Researcher: The target is signal recognition particle 19 kDa protein from a Desulfurococcaceae archaeon: MSRELRFNRIVVYPAYFDANLTRKEGRRVPLHLAVPSPSLEHIFSTCKTLGLNPELEPDKTYPRCINAKGRIIIDKRGSKLKTLYLVANELRRTYRRGP

The starting antibody Fv, with heavy (HC) and light (LC) chains each numbered sequentially, is: VH: QVQLVQSGAEVKKPGSSVKVSCKSSGGSVGDTTFSWVRQAPGQGLDWMGGIFLDDGSPAYAQKFQGRVTISADIFSNTAYMELNSLTSEDTAVYFCARLTVLEDDELVSVWGQGTTVTVSS VL: QSALTQPPAVSGTPGQRVTISCSGSDSNIRYPEVNWYQQFPGTAPKLLIYSNNYRPSVVPDRFSGSKSGTSASLAISGLQSEDEAEYYCAAYDFRLDAWVFGGGTQLTVL

In silico complex, binder last:
């Protein structure tokens, strides 16, 4: 199970979703899908809610953003980009669904 | 434009249940969430839970988990909150709120007028 | 207990600038977005500020929001007597998987 899932797994960094970063600084989603300073914990919880079987790697550093510590391994759902958009959309729903 | 109209006041006995409705008068479809917030007399606001209209999945605050059921009927534009096993501590005004995300990411927030639920023997 | 702490009361005089603080944690204020609500007696709350510092178009620009670290602040400049109300901060807490409100702050206009 775990070995077979490795070929269908992707690495995500908090910087991928961060509205405060440019694409050169490591953001991978469009600004309208990004959120300010997303935490590793929040992304993990979001991925868990989406059923992406997240695995936390808290000590890994993203080379393009020294302030973005940790990364998460998740199931790929379609392409890597489609998976990132799915996660980004759910992160935004959390931030925008106050009463 | 959009209004939320809630069902009328209720007087309930301990151990019973209450179901409050919240009808949206002119809502558009979109990224829409209905939330339920209560306020006991002289107290602050207490988020009970909500429902995401696009997939119908509810979310509940931990203190209400197991006692509350939140649902929506998209055909009647009505959200519901049912609270079971009532005690006097459940005496409060119950508000529904609708939050819609527009195309340009502006949020539109509308609240119902509140429904007073009184739990007494 | 509330995950967000507000002072129970603040006061000001017409024309002054007042601030209302809201203290939380990494799981609610530092990273998730903060909303502010105004409530007059006997009425439903009204959204004043969303996403930390954005105003709905119907809210006067003398209301502003900000945050730093695990604290958020609502500022009201040019204070008016009609601003006398209860004010609540709120945020999604991703450890609780729930929206949480502060305890509320009664603003009195002297």
């Amino acid at each position: 199970m775990s070995r077979e899932l490795r070929f269908n797994r992707i690495v995500v960094y908090p910087a991928y979703f961060d509205a405060n970063l440019t694409r050169k600084e490591g953001r991978r989603v469009p600004l309208h899908l990004a959120v300010p300073s997303p935490s590793l914990e929040h992304i993990f919880s979001t991925c868990k809610t989406l059923g992406l079987n997240p695995e936390l790697e808290p000590d890994k550093t993203y080379p393009r953003c020294i302030n973005a510590k940790g990364r998460i391994i998740i199931d790929k759902r379609g392409s890597k980009l489609k998976t990132l958009y799915l996660v980004a959309n759910e992160l935004r729903r959390t931030y925008r669904r106050g009463p | 434009q959009v209004q939320l109209v809630q069902s009328g006041a209720e007087v309930k006995k301990p151990g019973s249940s209450v179901k409050v409705s919240c009808k949206s008068s002119g809502g558009s479809v979109g990224d829409t969430t209905f939330s339920w917030v209560r306020q006991a007399p002289g107290q602050g606001l207490d988020w009970m839970g909500g429902i995401f209209l696009d997939d119908g999945s509810p979310a509940y605050a931990q203190k209400f988990q197991g006692r509350v059921t939140i649902s929506a009927d998209i055909f009647s534009n009505t959200a519901y909150m049912e609270l079971n096993s009532l005690t006097s501590e459940d005496t409060a005004v119950y508000f529904c709120a609708r939050l819609t995300v527009l195309e340009d990411d502006e949020l539109v927030s509308v609240w119902g007028q509140g429904t007073t639920v009184t739990v007494s023997s | 207990q509330s995950a967000l702490t507000q002072p129970p009361a603040v006061s000001g005089t017409p024309g002054q600038r007042v601030t209302i603080s809201c203290s939380g944690s990494d799981s609610n204020i530092r990273y998730p977005e903060v909303n502010w609500y105004q409530q007059f007696p006997g009425t439903a709350p009204k959204l004043l500020i969303y996403s930390n510092n954005y105003r709905p178009s119907v809210v006067p620009d003398r209301f502003s929001g900000s945050k730093s670290g695990t604290s958020a602040s609502l500022a009201i400049s040019g204070l008016q007597s009609e601003d006398e109300a209860e004010y609540y901060c709120a945020a999604y807490d991703f450890r609780l998987d729930a929206w949480v409100f502060g305890g509320g702050t009664q603003l009195t206009v002297l």

Modeller: Every structure and binding outcome here is a computed prediction, and none is measured.

Researcher: The first step is HC L99R. Is it predicted to bind more strongly or more weakly than the starting design?

Modeller: More strongly, so it becomes the parent. In CDR-H3, the leucine only grazes target R96 and G98, whereas arginine hydrogen-bonds to the backbone of target P99. A long hydrogen-bond donor probably suits the exposed backbone at the end of the target chain. Elsewhere, HC D55 gains a salt bridge to target R97 and HC D54 loses one to target R93.

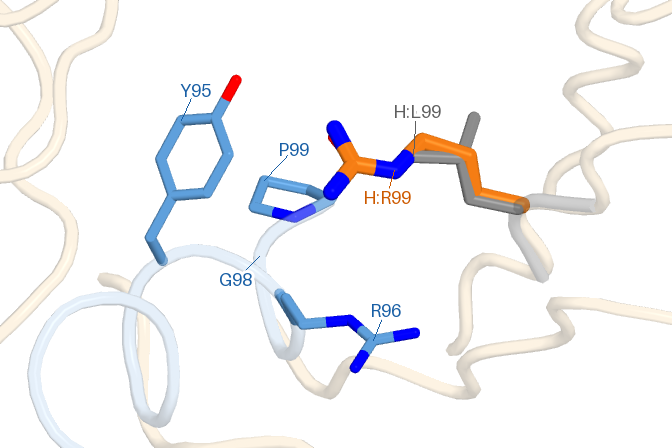
HC L99R near target Y95, R96, G98 and P99, with the old side chain gray, the new one orange and target residues blue. Throughout, dashed lines are the polar contacts of just the one model drawn; the description keeps to bonds found in a majority of the models.

Researcher: Does LC Y92D weaken the modelled interaction?

Modeller: No, it tightens, and this is the new parent. The CDR-L3 tyrosine lies against target T94 and Y95. Aspartate keeps the T94 contact and forms a salt bridge with target R97. The pose shifts, and HC D54 pairs with target R96. Negative charge seems to suit this arginine-rich stretch.

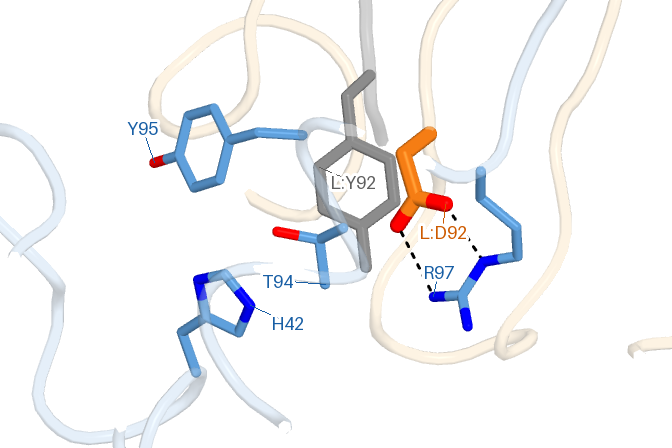
LC Y92D with target H42, T94, Y95 and R97.

Researcher: How does LC N35V stack up against the parent on predicted binding?

Modeller: Far behind, with no reliable pose. This CDR-L1 asparagine only brushes target P99, so its contacts do not explain the drop. A branched, nonpolar valine might disturb the antibody's own structure.

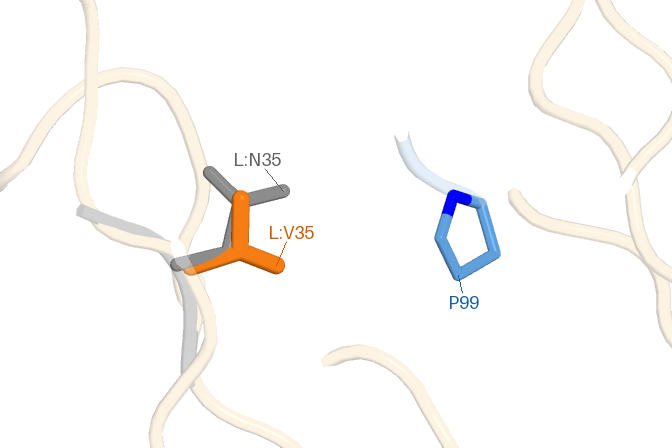
LC N35V overlaid on the parent's pose, with target P99.

Researcher: Is HC S35Y expected to be a stronger binder or a weaker one?

Modeller: A much weaker one. The small CDR-H1 serine sits against target P99, and with tyrosine the complex cannot be placed with confidence. The ring probably takes up space that the target's tail needs.

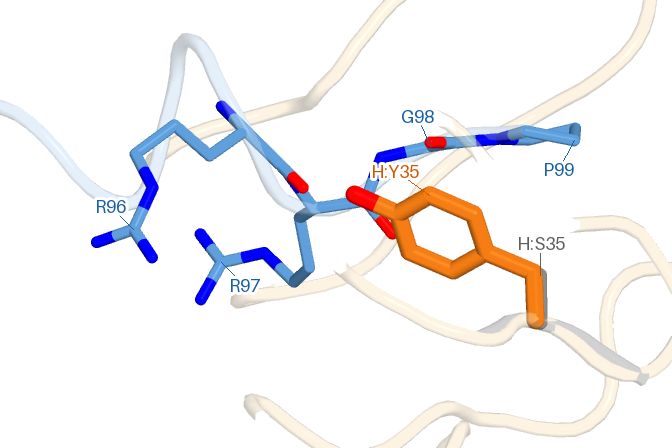
HC S35Y overlaid on the parent's pose, with target R96 through P99.

Researcher: Does LC W99T loosen predicted binding?

Modeller: Yes, sharply. The CDR-L3 tryptophan covers target G98 and P99. Threonine touches G98 and hydrogen-bonds to its backbone, but gives up P99, and the salt bridge from LC D92 to target R97 also goes. One hydrogen bond seems a poor substitute for a broad aromatic face against proline.

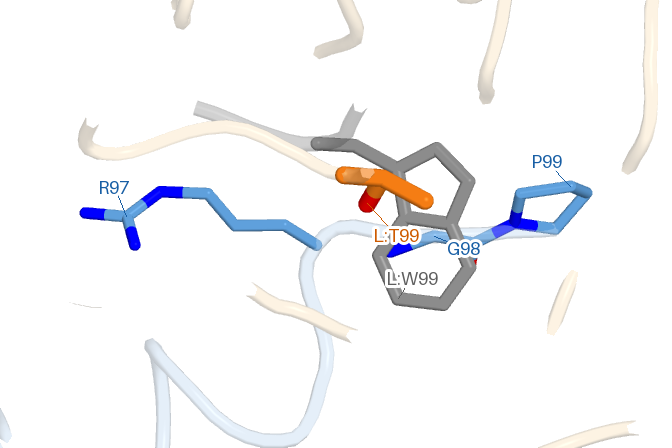
LC W99T with target R97, G98 and P99.

Researcher: Where does LC D92L stand relative to the parent?

Modeller: Far behind in the prediction. Leucine rests on target T94 and Y95, as the original tyrosine does, but cannot keep aspartate's salt bridge to target R97. HC D54 also loses its pairing with target R96. Charge appears more valuable here than hydrophobic contact.

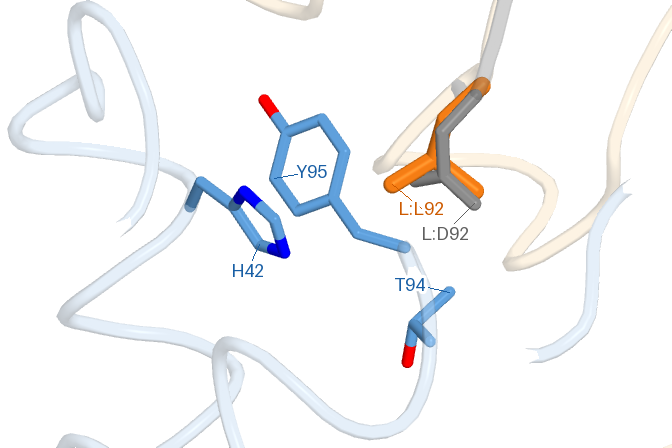
LC D92L with target H42, T94 and Y95.

Researcher: Which better describes HC D31E+LC D97L, stronger or weaker?

Modeller: Predicted to be much weaker. In CDR-H1, position 31 trades a faint contact with target R96 for one with R92. In CDR-L3, the aspartate's hydrogen bond to target T49 gives way to a leucine that just reaches target T94. The pose moves, and HC D54 and D55 each lose a salt bridge. Those polar losses may matter, but neither mutation can be blamed alone.

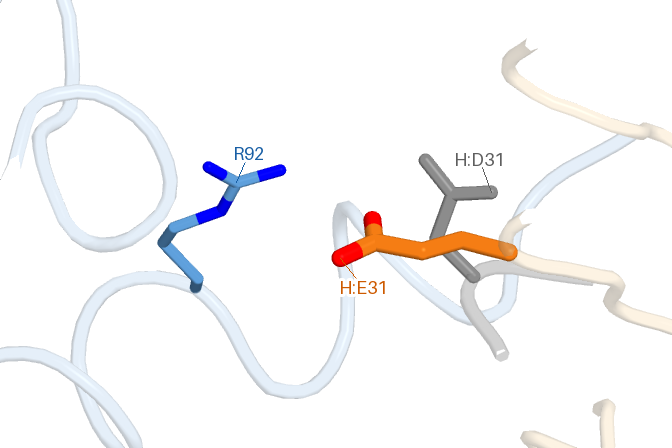
HC D31E with target R92.

Researcher: Does LC Y31F+LC F94D weaken the computed interaction?

Modeller: Yes, greatly, and no dependable pose emerges. In the parent, Y31 of CDR-L1 contacts target S39. F94 of CDR-L3 lies on target E41 and H42, with its backbone hydrogen-bonded to target S45. Aspartate would remove that ring and put negative charge near E41, a plausible cost, though the missing tyrosine hydroxyl could contribute.

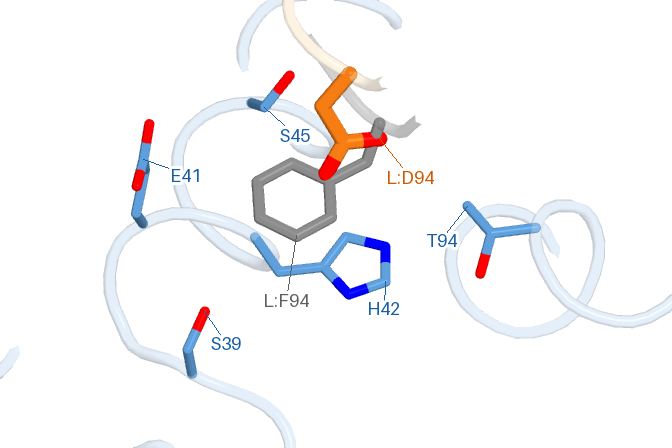
LC F94D overlaid on the parent's pose, with target S39, E41, H42, S45 and T94.

Researcher: How does HC S35R compare with the parent?

Modeller: Its predicted binding is far behind, and its placement is uncertain. Arginine replaces the serine beside target P99, bringing bulk and positive charge toward an already basic tail. Since tyrosine also fares badly, size is the likeliest shared cause.

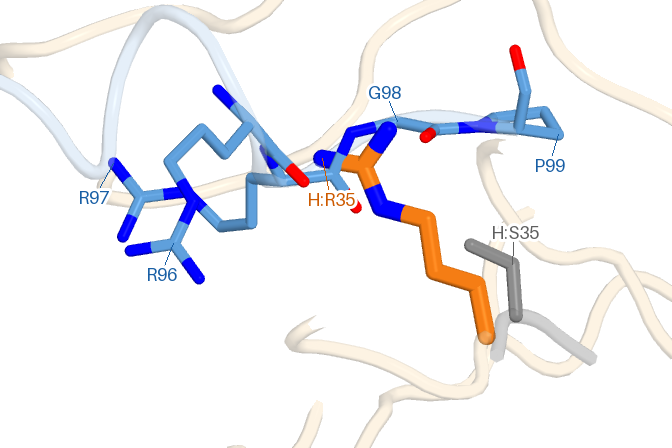
HC S35R overlaid on the parent's pose, with target R96 through P99.

Researcher: Is LC Y31P a stronger or weaker binder in the model?

Modeller: Much weaker. Tyrosine's firm contact with target S39 becomes a light touch on target P36, S37 and S39. The pose shifts, and HC D54 loses its salt bridge to target R96. Proline offers less surface and may also reshape CDR-L1.

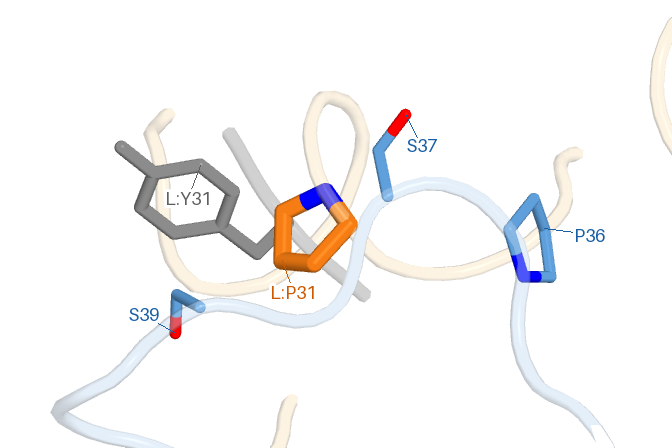
LC Y31P with target P36, S37 and S39.

Researcher: Does HC R99E+LC F94L weaken binding?

Modeller: Yes, by a large predicted margin, leaving no trustworthy pose. In the parent, HC R99 hydrogen-bonds to the backbone of target Y95 and lies against target R96 and P99. Glutamate cannot donate that bond, and leucine removes the ring on target E41 and H42. Either change could be responsible.

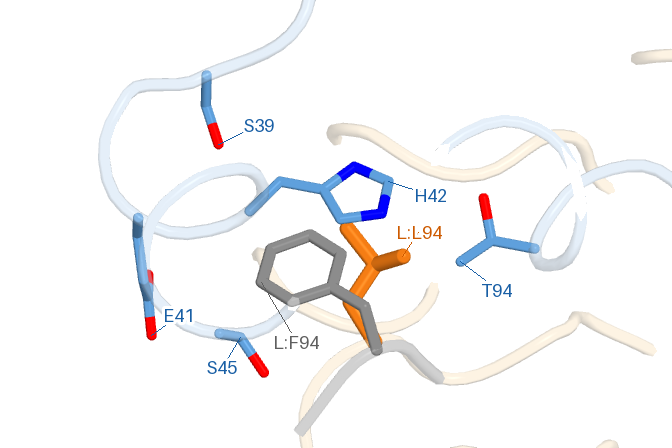
LC F94L overlaid on the parent's pose, with target S39, E41, H42, S45 and T94.

Researcher: How does LC D92P stack up on predicted binding?

Modeller: Behind the parent, though by less than the leucine variant. Proline contacts target Y95 but loses both target T94 and the salt bridge to R97. That again suggests the charge matters. The contacts do not explain why proline costs less than leucine.

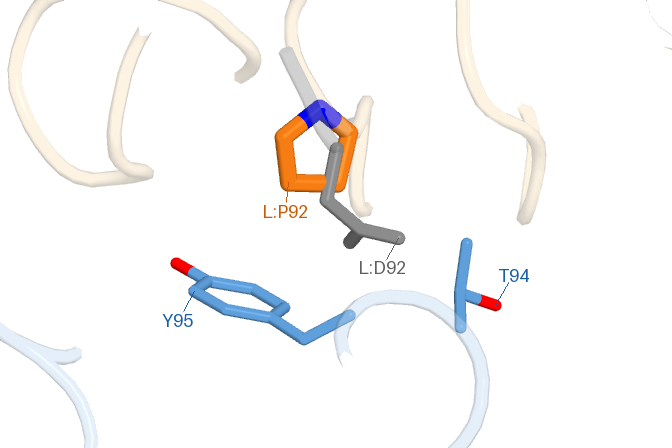
LC D92P with target T94 and Y95.

Researcher: Is HC D31Y+LC F94H expected to bind more strongly or more weakly?

Modeller: Far more weakly, without a credible pose. HC D31 only skims target R96, although tyrosine would remove a negative charge near it. Histidine puts a smaller, more polar ring where LC F94 meets target E41 and H42. This step cannot separate the two effects.

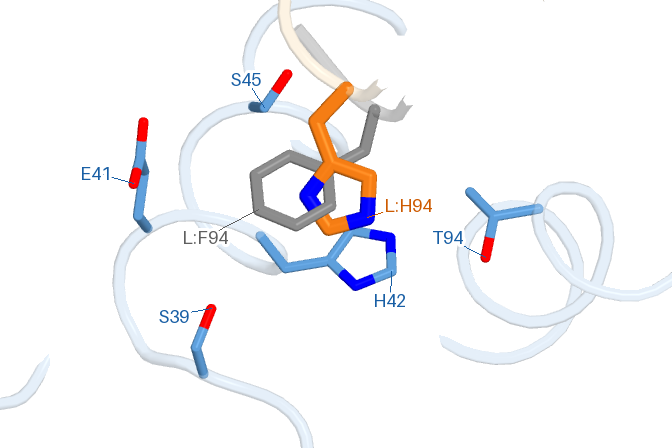
LC F94H overlaid on the parent's pose, with target S39, E41, H42, S45 and T94.

Researcher: Does LC A98P weaken the modelled interaction?

Modeller: Yes, severely, and the pose becomes unreliable. The alanine makes only marginal contact with target R97, too little to explain this. Proline may distort CDR-L3 right beside LC W99, which holds the target's tail.

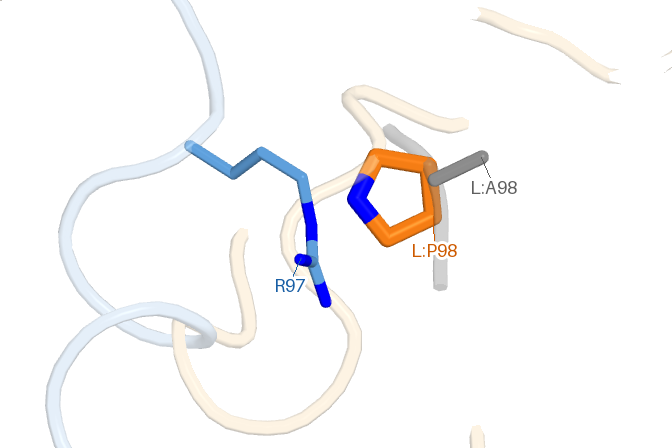
LC A98P overlaid on the parent's pose, with target R97.

Researcher: How does LC F94H alone compare with the parent?

Modeller: Far behind on predicted binding, again with no settled pose. This mutation is therefore enough for a large drop without HC D31Y. The patch at target E41 and H42 seems to prefer phenylalanine's larger, nonpolar ring.

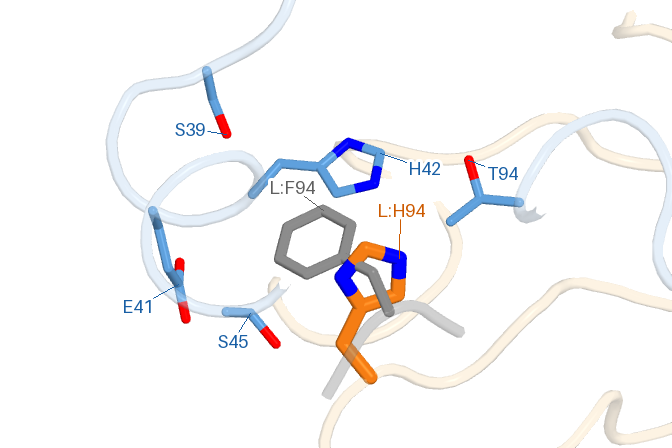
LC F94H alone, overlaid on the parent's pose, with target S39, E41, H42, S45 and T94.

Researcher: Is LC D92R predicted to be stronger or weaker?

Modeller: Much weaker, and the complex cannot be positioned reliably. Arginine replaces the acidic partner of target R97 with a bulky like charge, which probably repels it. Aspartate comes out ahead of tyrosine, leucine, proline and arginine here.

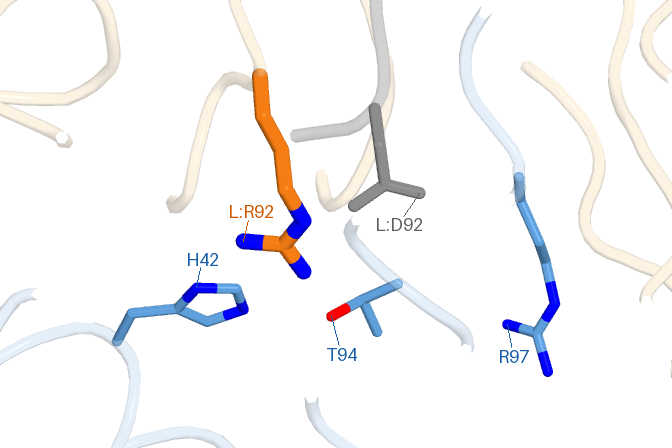
LC D92R with target H42, T94 and R97.

Researcher: Does LC Y31G+LC R95E weaken predicted binding?

Modeller: Yes, greatly. Y31 loses its contact with target S39, and R95 in CDR-L3 loses its salt bridge to target E41. Neither replacement touches the target consistently. Glycine has no side chain to offer and glutamate shares E41's charge, so both may contribute.

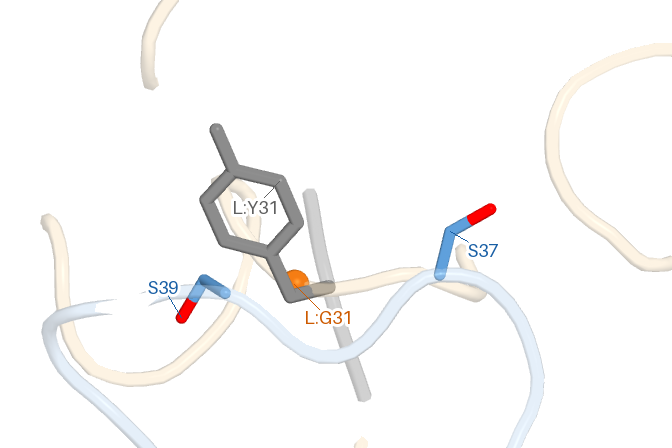
LC Y31G with target S37 and S39.

Researcher: How does HC V29I+LC P32R stack up against the parent?

Modeller: Far ahead in the prediction, and both mutations are kept. HC position 29, in CDR-H1, has no consistent target contact either way. In CDR-L1, proline merely grazes target Y95, while arginine lies on target H42 and hydrogen-bonds to S45, despite sitting near the like charge of R97.

The pose shifts, LC Y31 gains contact with target E41 and a backbone hydrogen bond with H42, and HC D105 hydrogen-bonds to target N20. The contacts point toward the arginine, but no variant isolates it, and the isoleucine could act indirectly.

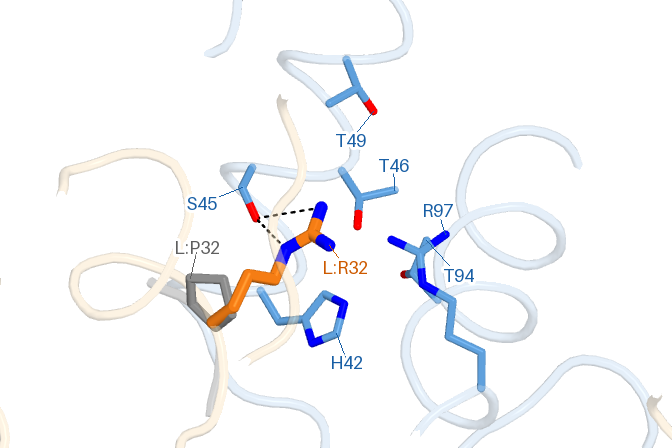
LC P32R with target H42, S45, T46, T49, T94 and R97.

Researcher: Which design is best overall?

Modeller: That one, carrying HC V29I+HC L99R+LC P32R+LC Y92D. It has a confidently modelled interface and is predicted to bind far better than the start. Its sequence is: VH: QVQLVQSGAEVKKPGSSVKVSCKSSGGSIGDTTFSWVRQAPGQGLDWMGGIFLDDGSPAYAQKFQGRVTISADIFSNTAYMELNSLTSEDTAVYFCARRTVLEDDELVSVWGQGTTVTVSS VL: QSALTQPPAVSGTPGQRVTISCSGSDSNIRYREVNWYQQFPGTAPKLLIYSNNYRPSVVPDRFSGSKSGTSASLAISGLQSEDEAEYYCAADDFRLDAWVFGGGTQLTVL

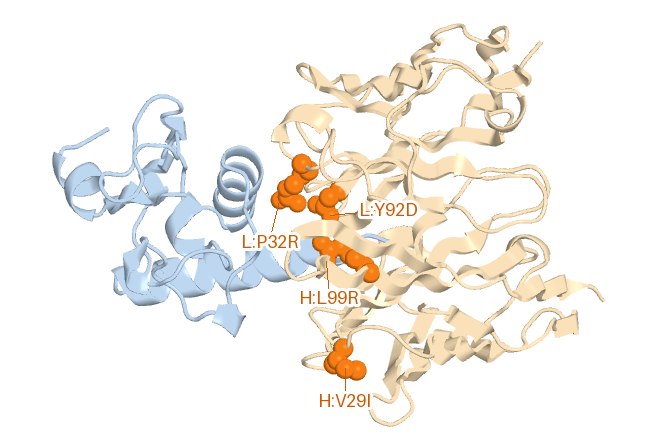
The final complex, with the target pale blue, the binder pale orange and side chains that differ from the start as orange spheres.

Researcher: What does this target want from a binder?

Modeller: The predictions favor a snug pocket for target G98 and P99. LC W99 covers both, while framework residues HC V37, W47 and W111 and LC Y37 surround the proline. HC position 35 is best kept small, and arginine at HC 99 supplies a hydrogen bond to the nearby target backbone.

They also favor acidic partners for the target's arginines. Aspartate at LC 92, facing target R97, has the clearest support. In the final model, LC D97 pairs with target R93 and R97, and HC D31 and D54 pair with target R92 and R96.

Along the target helix from E41 to T49, they favor aromatic rings with polar neighbours. LC Y31 covers target E41, F44 and S45, and LC F94 now lies on target S45, K48 and T49. LC R32 and E33 add hydrogen bonds to target S45 and H42, respectively.

The predictions argue against bulk at HC 35, nonpolar or positive side chains at LC 92, and shrinking the rings at LC 31, 94 or 99. They also disfavor valine at LC 35 and proline at LC 98, even though the residues those replace hardly contact the target.